Designing a nanobody against a Snodgrassella winged helix-turn-helix protein

The target is a winged helix-turn-helix domain-containing protein from Snodgrassella, possibly a single domain of it: MTTKAAQTIQILEYMRAGNSITPIEALQLFGCMRLGARIYDLKQDGHVINTLMVKDEKSGVRYARYSLASLD

The starting nanobody, numbered sequentially along the chain like the target: EVQLVESGGGLVEAGGSLRLSCVASGLTLSNYNNAWFRQVPGQEREFVSHISSRDGSTYYADSVKGRFTISRDNAKNAMYLQMNELKPDDTAVYYCAAIEPPRGYSSSRLPKFFWGQGTQVTVSS

Co-folded model of the target and the binder:
């Protein structure tokens, strides 16, 4: 039993509700430290996911914003 | 106290069928995402199927599509996994889960999730 498996479903359902998600949001909403890994798992399950690369203005750090390519 | 109790596992010949049951107490299953996972020793837990708490949509791993059916009986507070056309590769411990749906940004706590203890399914060739 792992937290990873539960988080994958929670993140999927959040995106199915019409939301996008970023690593900081995944941490805040679900305690998920590794959003990229959860997105990889969803892609392996056959979900088509859009990735938008975003740059944080203050730190210069780049991160991804993910959303479902189609709302199933 | 929340409990999820799986049953229905066992030994079956390839091509056979099993129906797994998961009875919940201490929560109402229809308020949660309902899921089945499976695990082979030495491997990570693999997603099998889930029912969305939002709209009741069902989802399946590609390896089980067309063979497995997830369902829920709200009156019994139970979820089921009907497994048909079983293959030796389906051999695993199967776990049910109740996973709190996502909440908005204003929530002050993390969503909860609960796991059953698992039931062994063994498919012989």
């Amino acid at each position: 039993m792992t937290t990873k498996a539960a988080q994958t479903i929670q993140i999927l359902e959040y995106m199915r509700a019409g939301n996008s998600i970023t690593p900081i949001e995944a941490l805040q909403l679900f305690g998920c430290m590794r959003l990229g890994a959860r997105i990889y798992d969803l892609k392996q399950d056959g979900h088509v996911i859009n990735t938008l690369m975003v740059k944080d203005e203050k730190s210069g750090v780049r991160y991804a914003r993910y959303s479902l390519a189609s709302l199933d | 106290e929340v409990q999820l109790v799986e049953s229905g596992g066992g030994l079956v010949e390839a091509g056979g069928s099993l129906r797994l049951s998961c009875v919940a107490s201490g929560l109402t299953l229809s308020n949660y995402n309902n899921a089945w996972f499976r695990q082979v020793p030495g491997q990570e837990r693999e997603f099998v199927s889930h029912i969305s708490s939002r709209d009741g949509s069902t989802y399946y791993a590609d390896s089980v599509k067309g063979r497995f059916t997830i369902s829920r009986d709200n009156a019994k507070n139970a979820m089921y996994l009907q497994m048909n056309e079983l293959k030796p590769d389906d051999t695993a411990v199967y776990y049910c889960a109740a996973i709190e749906p996502p909440r908005g940004y204003s929530s002050s706590r993390l969503p909860k999730f609960f796991w059953g203890q698992g039931t062994q399914v063994t498919v012989s060739s």

All structures and outcomes here come from computation, not from experiment.

Q: What is the expected binding outcome of R54K/I99L?

A: Probably much diminished binding. Originally, the binder's Arg54 in CDR2 hydrogen-bonds to the backbone of target Arg16, while Ile99 in CDR3 rests against the target's helical Ala6, Ile9 and Gln10. The edits preserve charge and hydrophobicity, yet the variant cannot be placed reliably. Shape may matter, though neither edit can be singled out.

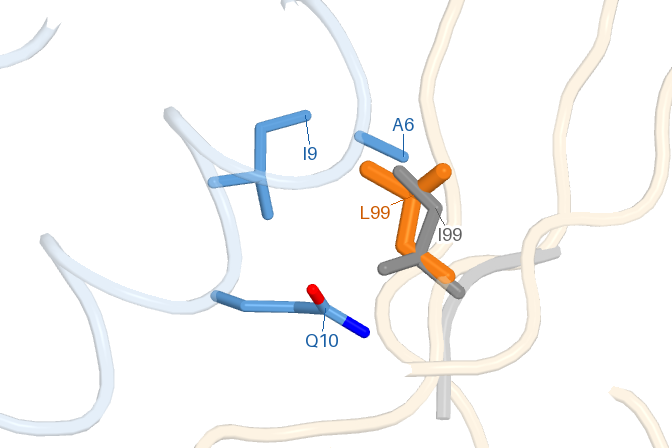
I99L is overlaid on the earlier pose near target Ala6, Ile9 and Gln10, with the old side chain gray, the new one orange and target residues blue. Here and below, any dashes link polar atoms that lie close in one sampled model; a bond that most other predictions lack is treated as absent in the text.

Q: Is E100D/F113Y a help, a hindrance, or neither?

A: A large predicted hindrance. In CDR3, Glu100 hydrogen-bonds through its backbone to target Gln10, and Phe113 covers target Thr3 and Ala6. One edit shortens an acid and the other adds a hydroxyl to a largely nonpolar contact. No dependable complex emerges, and either could be responsible.

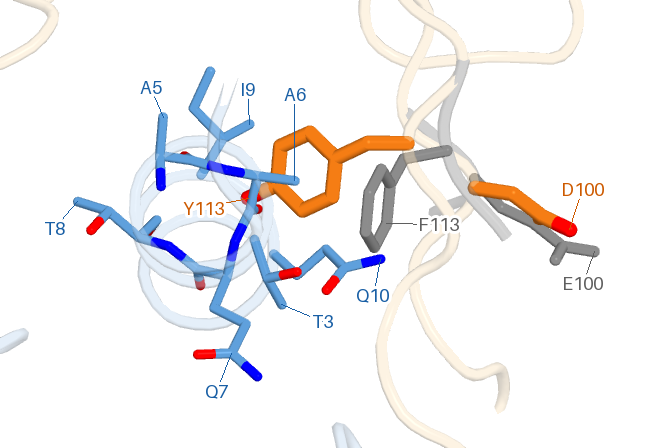
E100D/F113Y is overlaid on the earlier pose near target Thr3, Ala6 and Gln10.

Q: Would Y105P likely compromise the binder's hold?

A: Unlikely; the predicted hold stays about the same, and the starting sequence remains the working design. Tyr105 in CDR3 hydrogen-bonds to target Tyr14 and Glu25 and lies against Leu29. Proline makes no lasting contact, although the binder's Pro111 now meets target Gln10. The tyrosine's contacts appear dispensable.

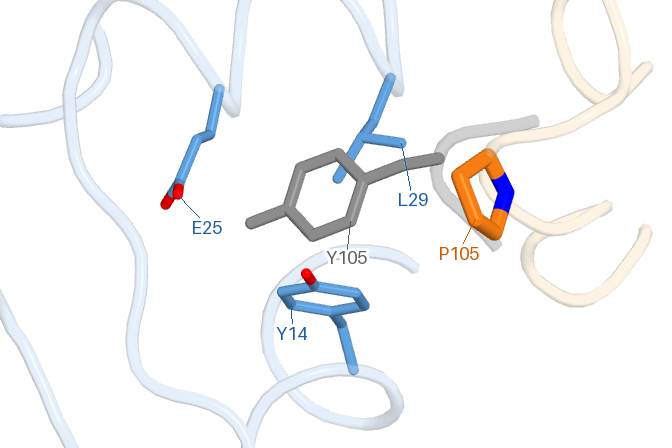
Y105P is shown with target Tyr14, Glu25 and Leu29.

Q: Is the I99G variant a poorer binder than the working design?

A: Yes, far poorer in the prediction. Glycine removes the side chain that sits against target Ala6, Ile9 and Gln10, and the binder's position becomes uncertain. It plausibly leaves a gap in the nonpolar contact and makes CDR3 more flexible.

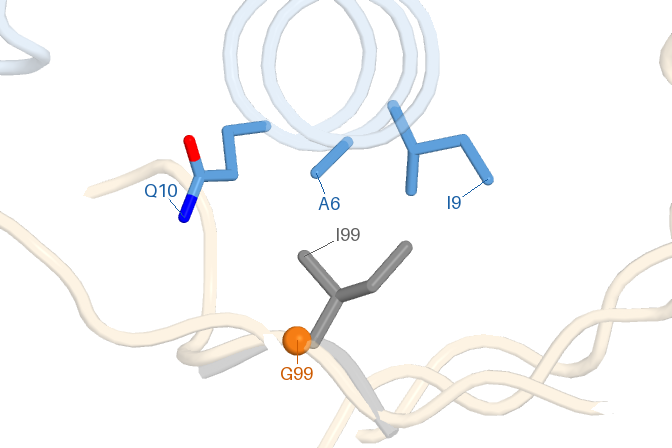
I99G is overlaid on the earlier pose beside target Ala6, Ile9 and Gln10.

Q: How does Y59I/I99V compare with the working design?

A: It probably underperforms by a wide margin. Tyr59 in CDR2 hydrogen-bonds to target Arg16 and leans on Arg16 and His47. Isoleucine is shorter and has no hydroxyl, while valine trims a carbon from Ile99. Either might loosen the fit, but no credible arrangement is available to inspect.

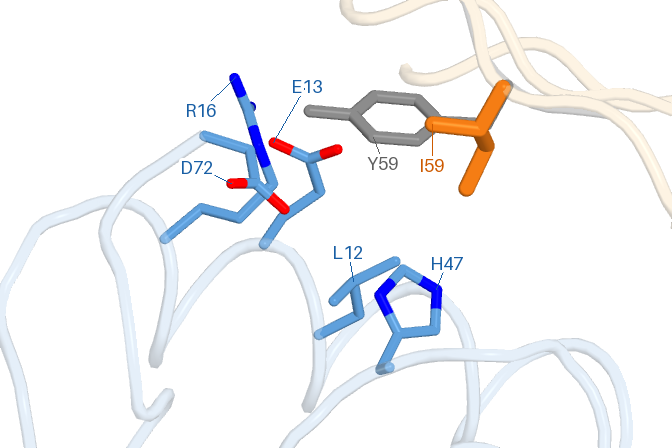
Y59I is overlaid on the earlier pose near target Leu12, Arg16 and His47.

Q: Is S52T/P102A predicted to bind more tightly than the working design?

A: No; expected binding is much weaker. Ser52 in CDR2 hydrogen-bonds to target Glu13 and Arg16, and Pro102 in CDR3 nestles against target Glu13, Tyr14 and Phe30. Threonine adds bulk at one site and alanine removes a rigid ring at the other. The variant has no settled placement, and this step cannot separate the effects.

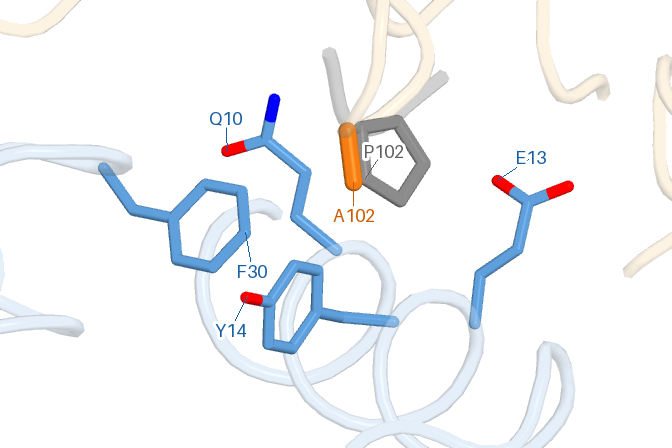
P102A is shown with target Glu13, Tyr14 and Phe30.

Q: What should we expect from H50N?

A: Probably a steep fall in binding. His50 in CDR2 both touches target Ile9 and hydrogen-bonds to Glu13. With asparagine, the modelled complex is unreliable. The smaller amide can donate a hydrogen bond, but may lack the reach and shape to serve both partners.

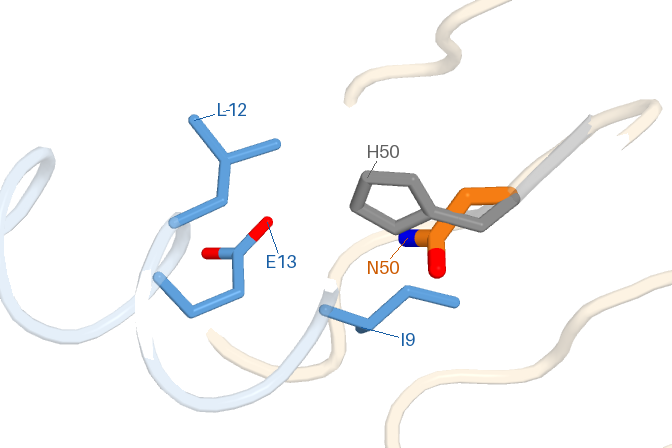
H50N is overlaid on the earlier pose beside target Ile9, Leu12 and Glu13.

Q: What is the verdict on H50Y/E100I: help, hindrance, or neither?

A: A major hindrance, as computed. Tyrosine restores a ring at binder position 50, but its length may not fit between target Ile9 and Glu13. Isoleucine, branched near the backbone, could disturb the bond from position 100 to target Gln10. With no clear binding geometry, both remain conjectures.

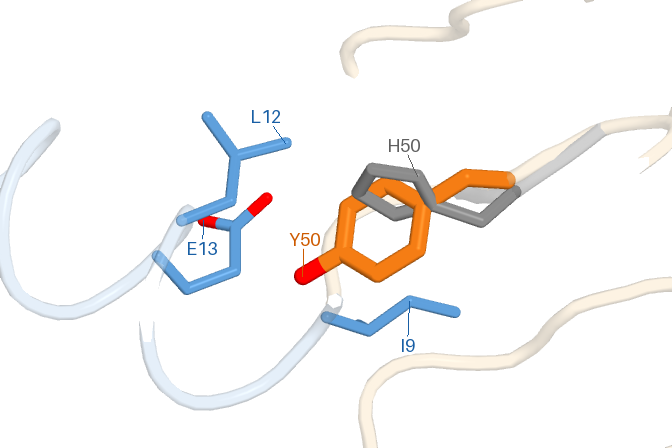
H50Y is overlaid on the earlier pose beside target Ile9, Leu12 and Glu13.

Q: Would R54W be likely to loosen the binder's grip?

A: Yes, probably severely. Arg54 lies against target Arg16 and Ala17, so tryptophan removes a close pairing of positive charges. It also gives up arginine's hydrogen bond to the Arg16 backbone, and no trustworthy complex results. That bond may be worth more than the repulsion costs.

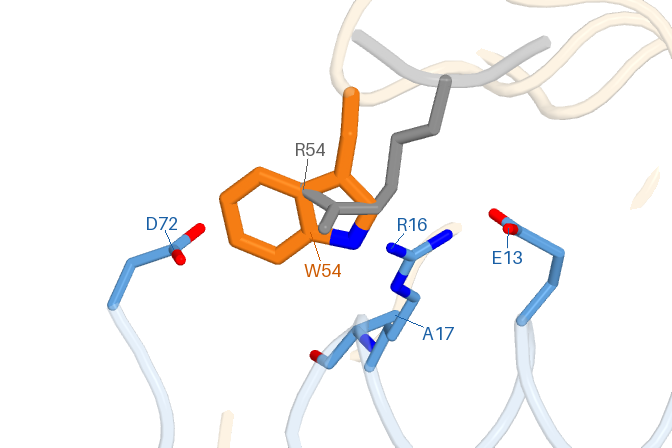
R54W is shown with target Glu13, Arg16 and Ala17.

Q: Does E100K make a poorer binder than the working design?

A: Yes, a much poorer one by prediction. Glu100 bonds to target Gln10 through its backbone, which lysine shares, yet the variant finds no convincing position. The contacts do not explain this; the glutamate may help shape CDR3.

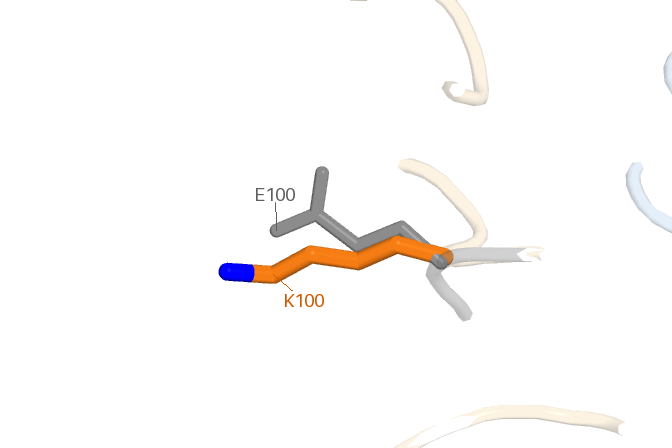
E100K is overlaid on the earlier pose, with no target residue near enough to draw.

Q: How does S57H measure up against the working design?

A: It probably outperforms it, and becomes the new working design. Ser57 in CDR2 hydrogen-bonds to target Arg16, whereas histidine only grazes that residue. Elsewhere, the binder's Pro111 gains contact with target Gln10, and Tyr105 loses its bond to target Tyr14. These shifts do not readily explain the gain, but the serine's bond seems unnecessary.

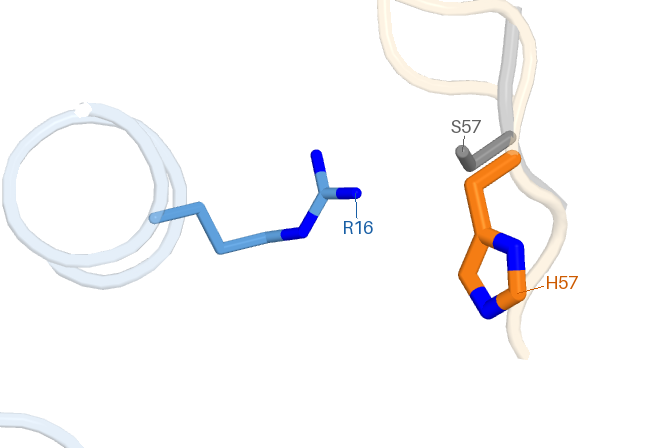
S57H is shown with target Arg16.

Q: Is D55E/Y105R expected to bind more tightly than the working design?

A: No; predicted binding is far weaker, and the complex is poorly defined. Asp55 in CDR2 forms a salt bridge with target Arg16, while Tyr105 now only brushes target Leu29. The longer glutamate may misalign the bridge, though the new positive charge in CDR3 could also be responsible.

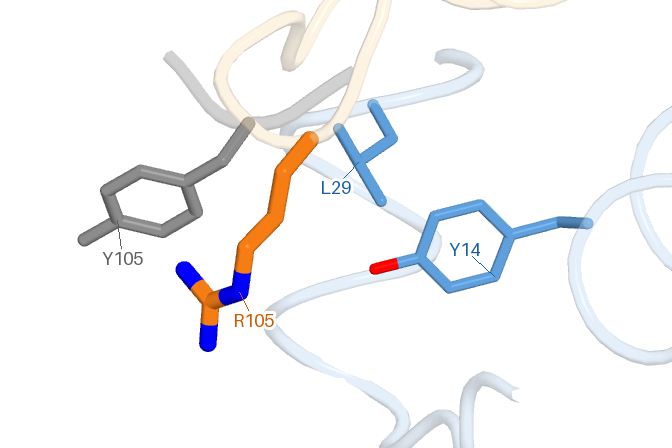
Y105R is overlaid on the earlier pose near target Tyr14 and Leu29.

Q: What binding outcome is expected from S52T alone?

A: Probably greatly diminished binding. Threonine keeps the hydroxyl that Ser52 offers to target Glu13 and Arg16, but the binder can no longer be positioned with assurance. The added methyl may crowd this polar junction. This edit could also account for the earlier result with S52T/P102A.

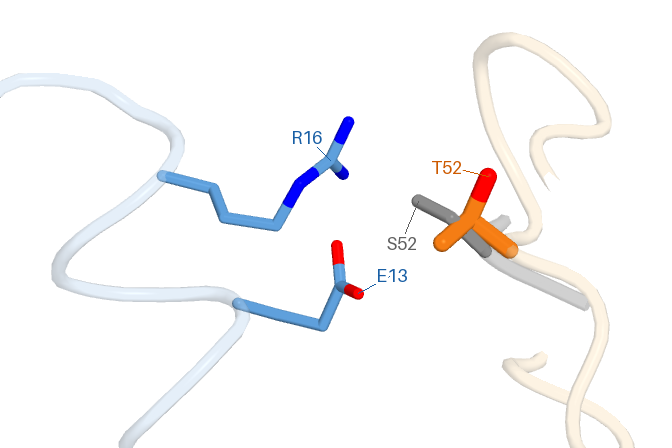
S52T is overlaid on the earlier pose beside target Glu13 and Arg16.

Q: Does Y59M/P102Y help, hinder, or do neither?

A: It is predicted to help, and both edits join His57 in the working design. Met59 gives up tyrosine's hydrogen bond to target Arg16 but still lies against Arg16 and His47, and also reaches Leu12. Tyr102 keeps proline's contacts with target Tyr14 and Phe30 and trades Glu13 for Leu29. Meanwhile, the binder's Pro111 leaves target Gln10, and Asp55 comes near the like-charged target Glu13. Better hydrophobic coverage may outweigh these costs, though neither edit can be credited alone.

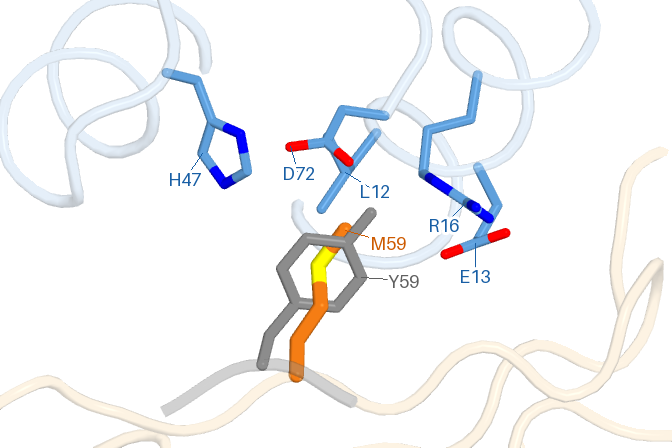
Y59M is shown with target Leu12, Arg16 and His47.

Q: Would R54F/M59Q likely compromise the hold on the target?

A: Yes, it likely weakens it. Phe54 keeps the contact with target Ala17 but loses arginine's bond to the Arg16 backbone. Gln59 hydrogen-bonds to target His47, in place of methionine's close fit against Leu12, Arg16 and His47. The new bond apparently does not repay the combined losses.

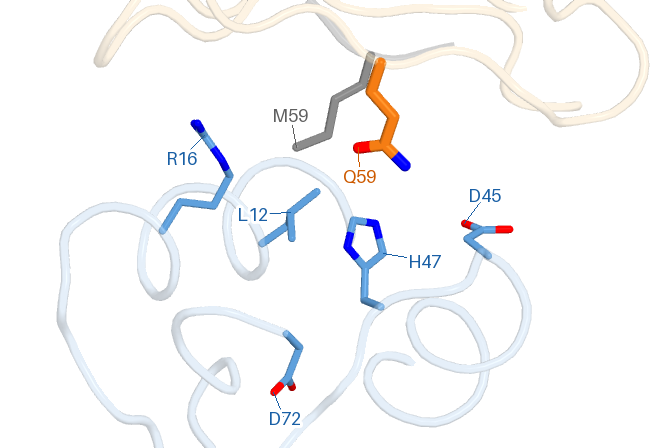
M59Q is shown with target Leu12, Arg16 and His47.

Q: Is I99M/F113L a poorer binder than the working design?

A: Yes, it is computed to be far poorer. Met99 keeps target Ala6 and Ile9 but loses Gln10, and Leu113 keeps Ala6 but loses Thr3. The binder's His50 moves against target Glu13, while its Asn33, Met59 and Trp115 slip away from target Ile9, Arg16 and Ala5, respectively. Both replacements are hydrophobic, which suggests that this helix also demands a particular shape.

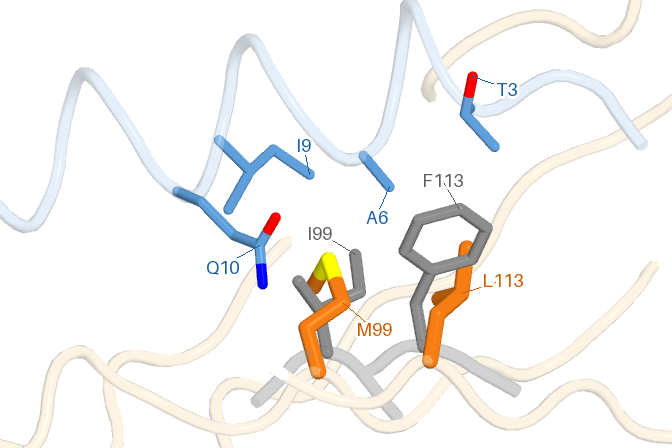
I99M/F113L is shown with target Thr3, Ala6, Ile9 and Gln10.

The best design overall carries S57H/Y59M/P102Y and is predicted to bind far better than the start, with moderate confidence in its modelled interface: EVQLVESGGGLVEAGGSLRLSCVASGLTLSNYNNAWFRQVPGQEREFVSHISSRDGHTMYADSVKGRFTISRDNAKNAMYLQMNELKPDDTAVYYCAAIEPYRGYSSSRLPKFFWGQGTQVTVSS

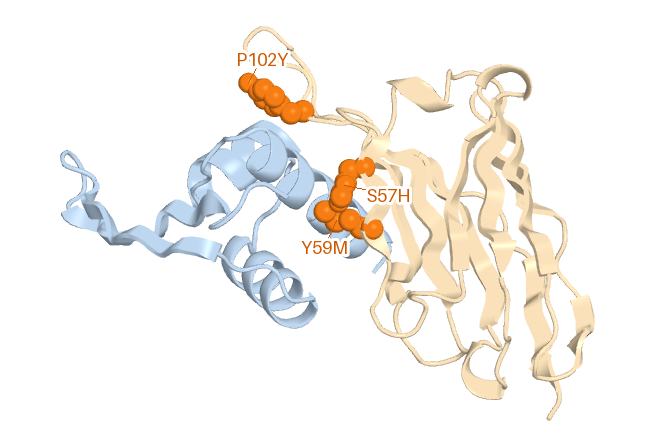
The final complex has the target in pale blue, the binder in pale orange and the changed side chains as orange spheres.

So what does this target want? The predictions favor close, mostly nonpolar cover for the helix running from its Thr3 to Gln10. The binder supplies this with Ile99 and Phe113 in CDR3, Asn33 in CDR1, and framework Phe37, Phe47 and Trp115. Every variant replacing Ile99 fares much worse, although only glycine is tested alone.

Around target Glu13 and Arg16, they favor precisely sized polar groups in CDR2: His50, the small Ser52, Arg54 for its backbone bond, and probably Asp55 for its salt bridge. Histidine is preferred to serine at binder position 57, and in the final model it rests against target Arg16 and Asp72.

On either side, the predictions favor a pair of larger nonpolar surfaces, tested only together: the binder's flexible Met59 against target Leu12 and His47, and its aromatic Tyr102 against target Tyr14, Leu29 and Phe30. Binder position 105 can do without its tyrosine contacts.

They argue against extra bulk at binder position 52, a shorter side chain at 50, an aromatic ring in place of Arg54, and a charge reversal at Glu100. Even an edit as conservative as serine to threonine can carry a large predicted cost here.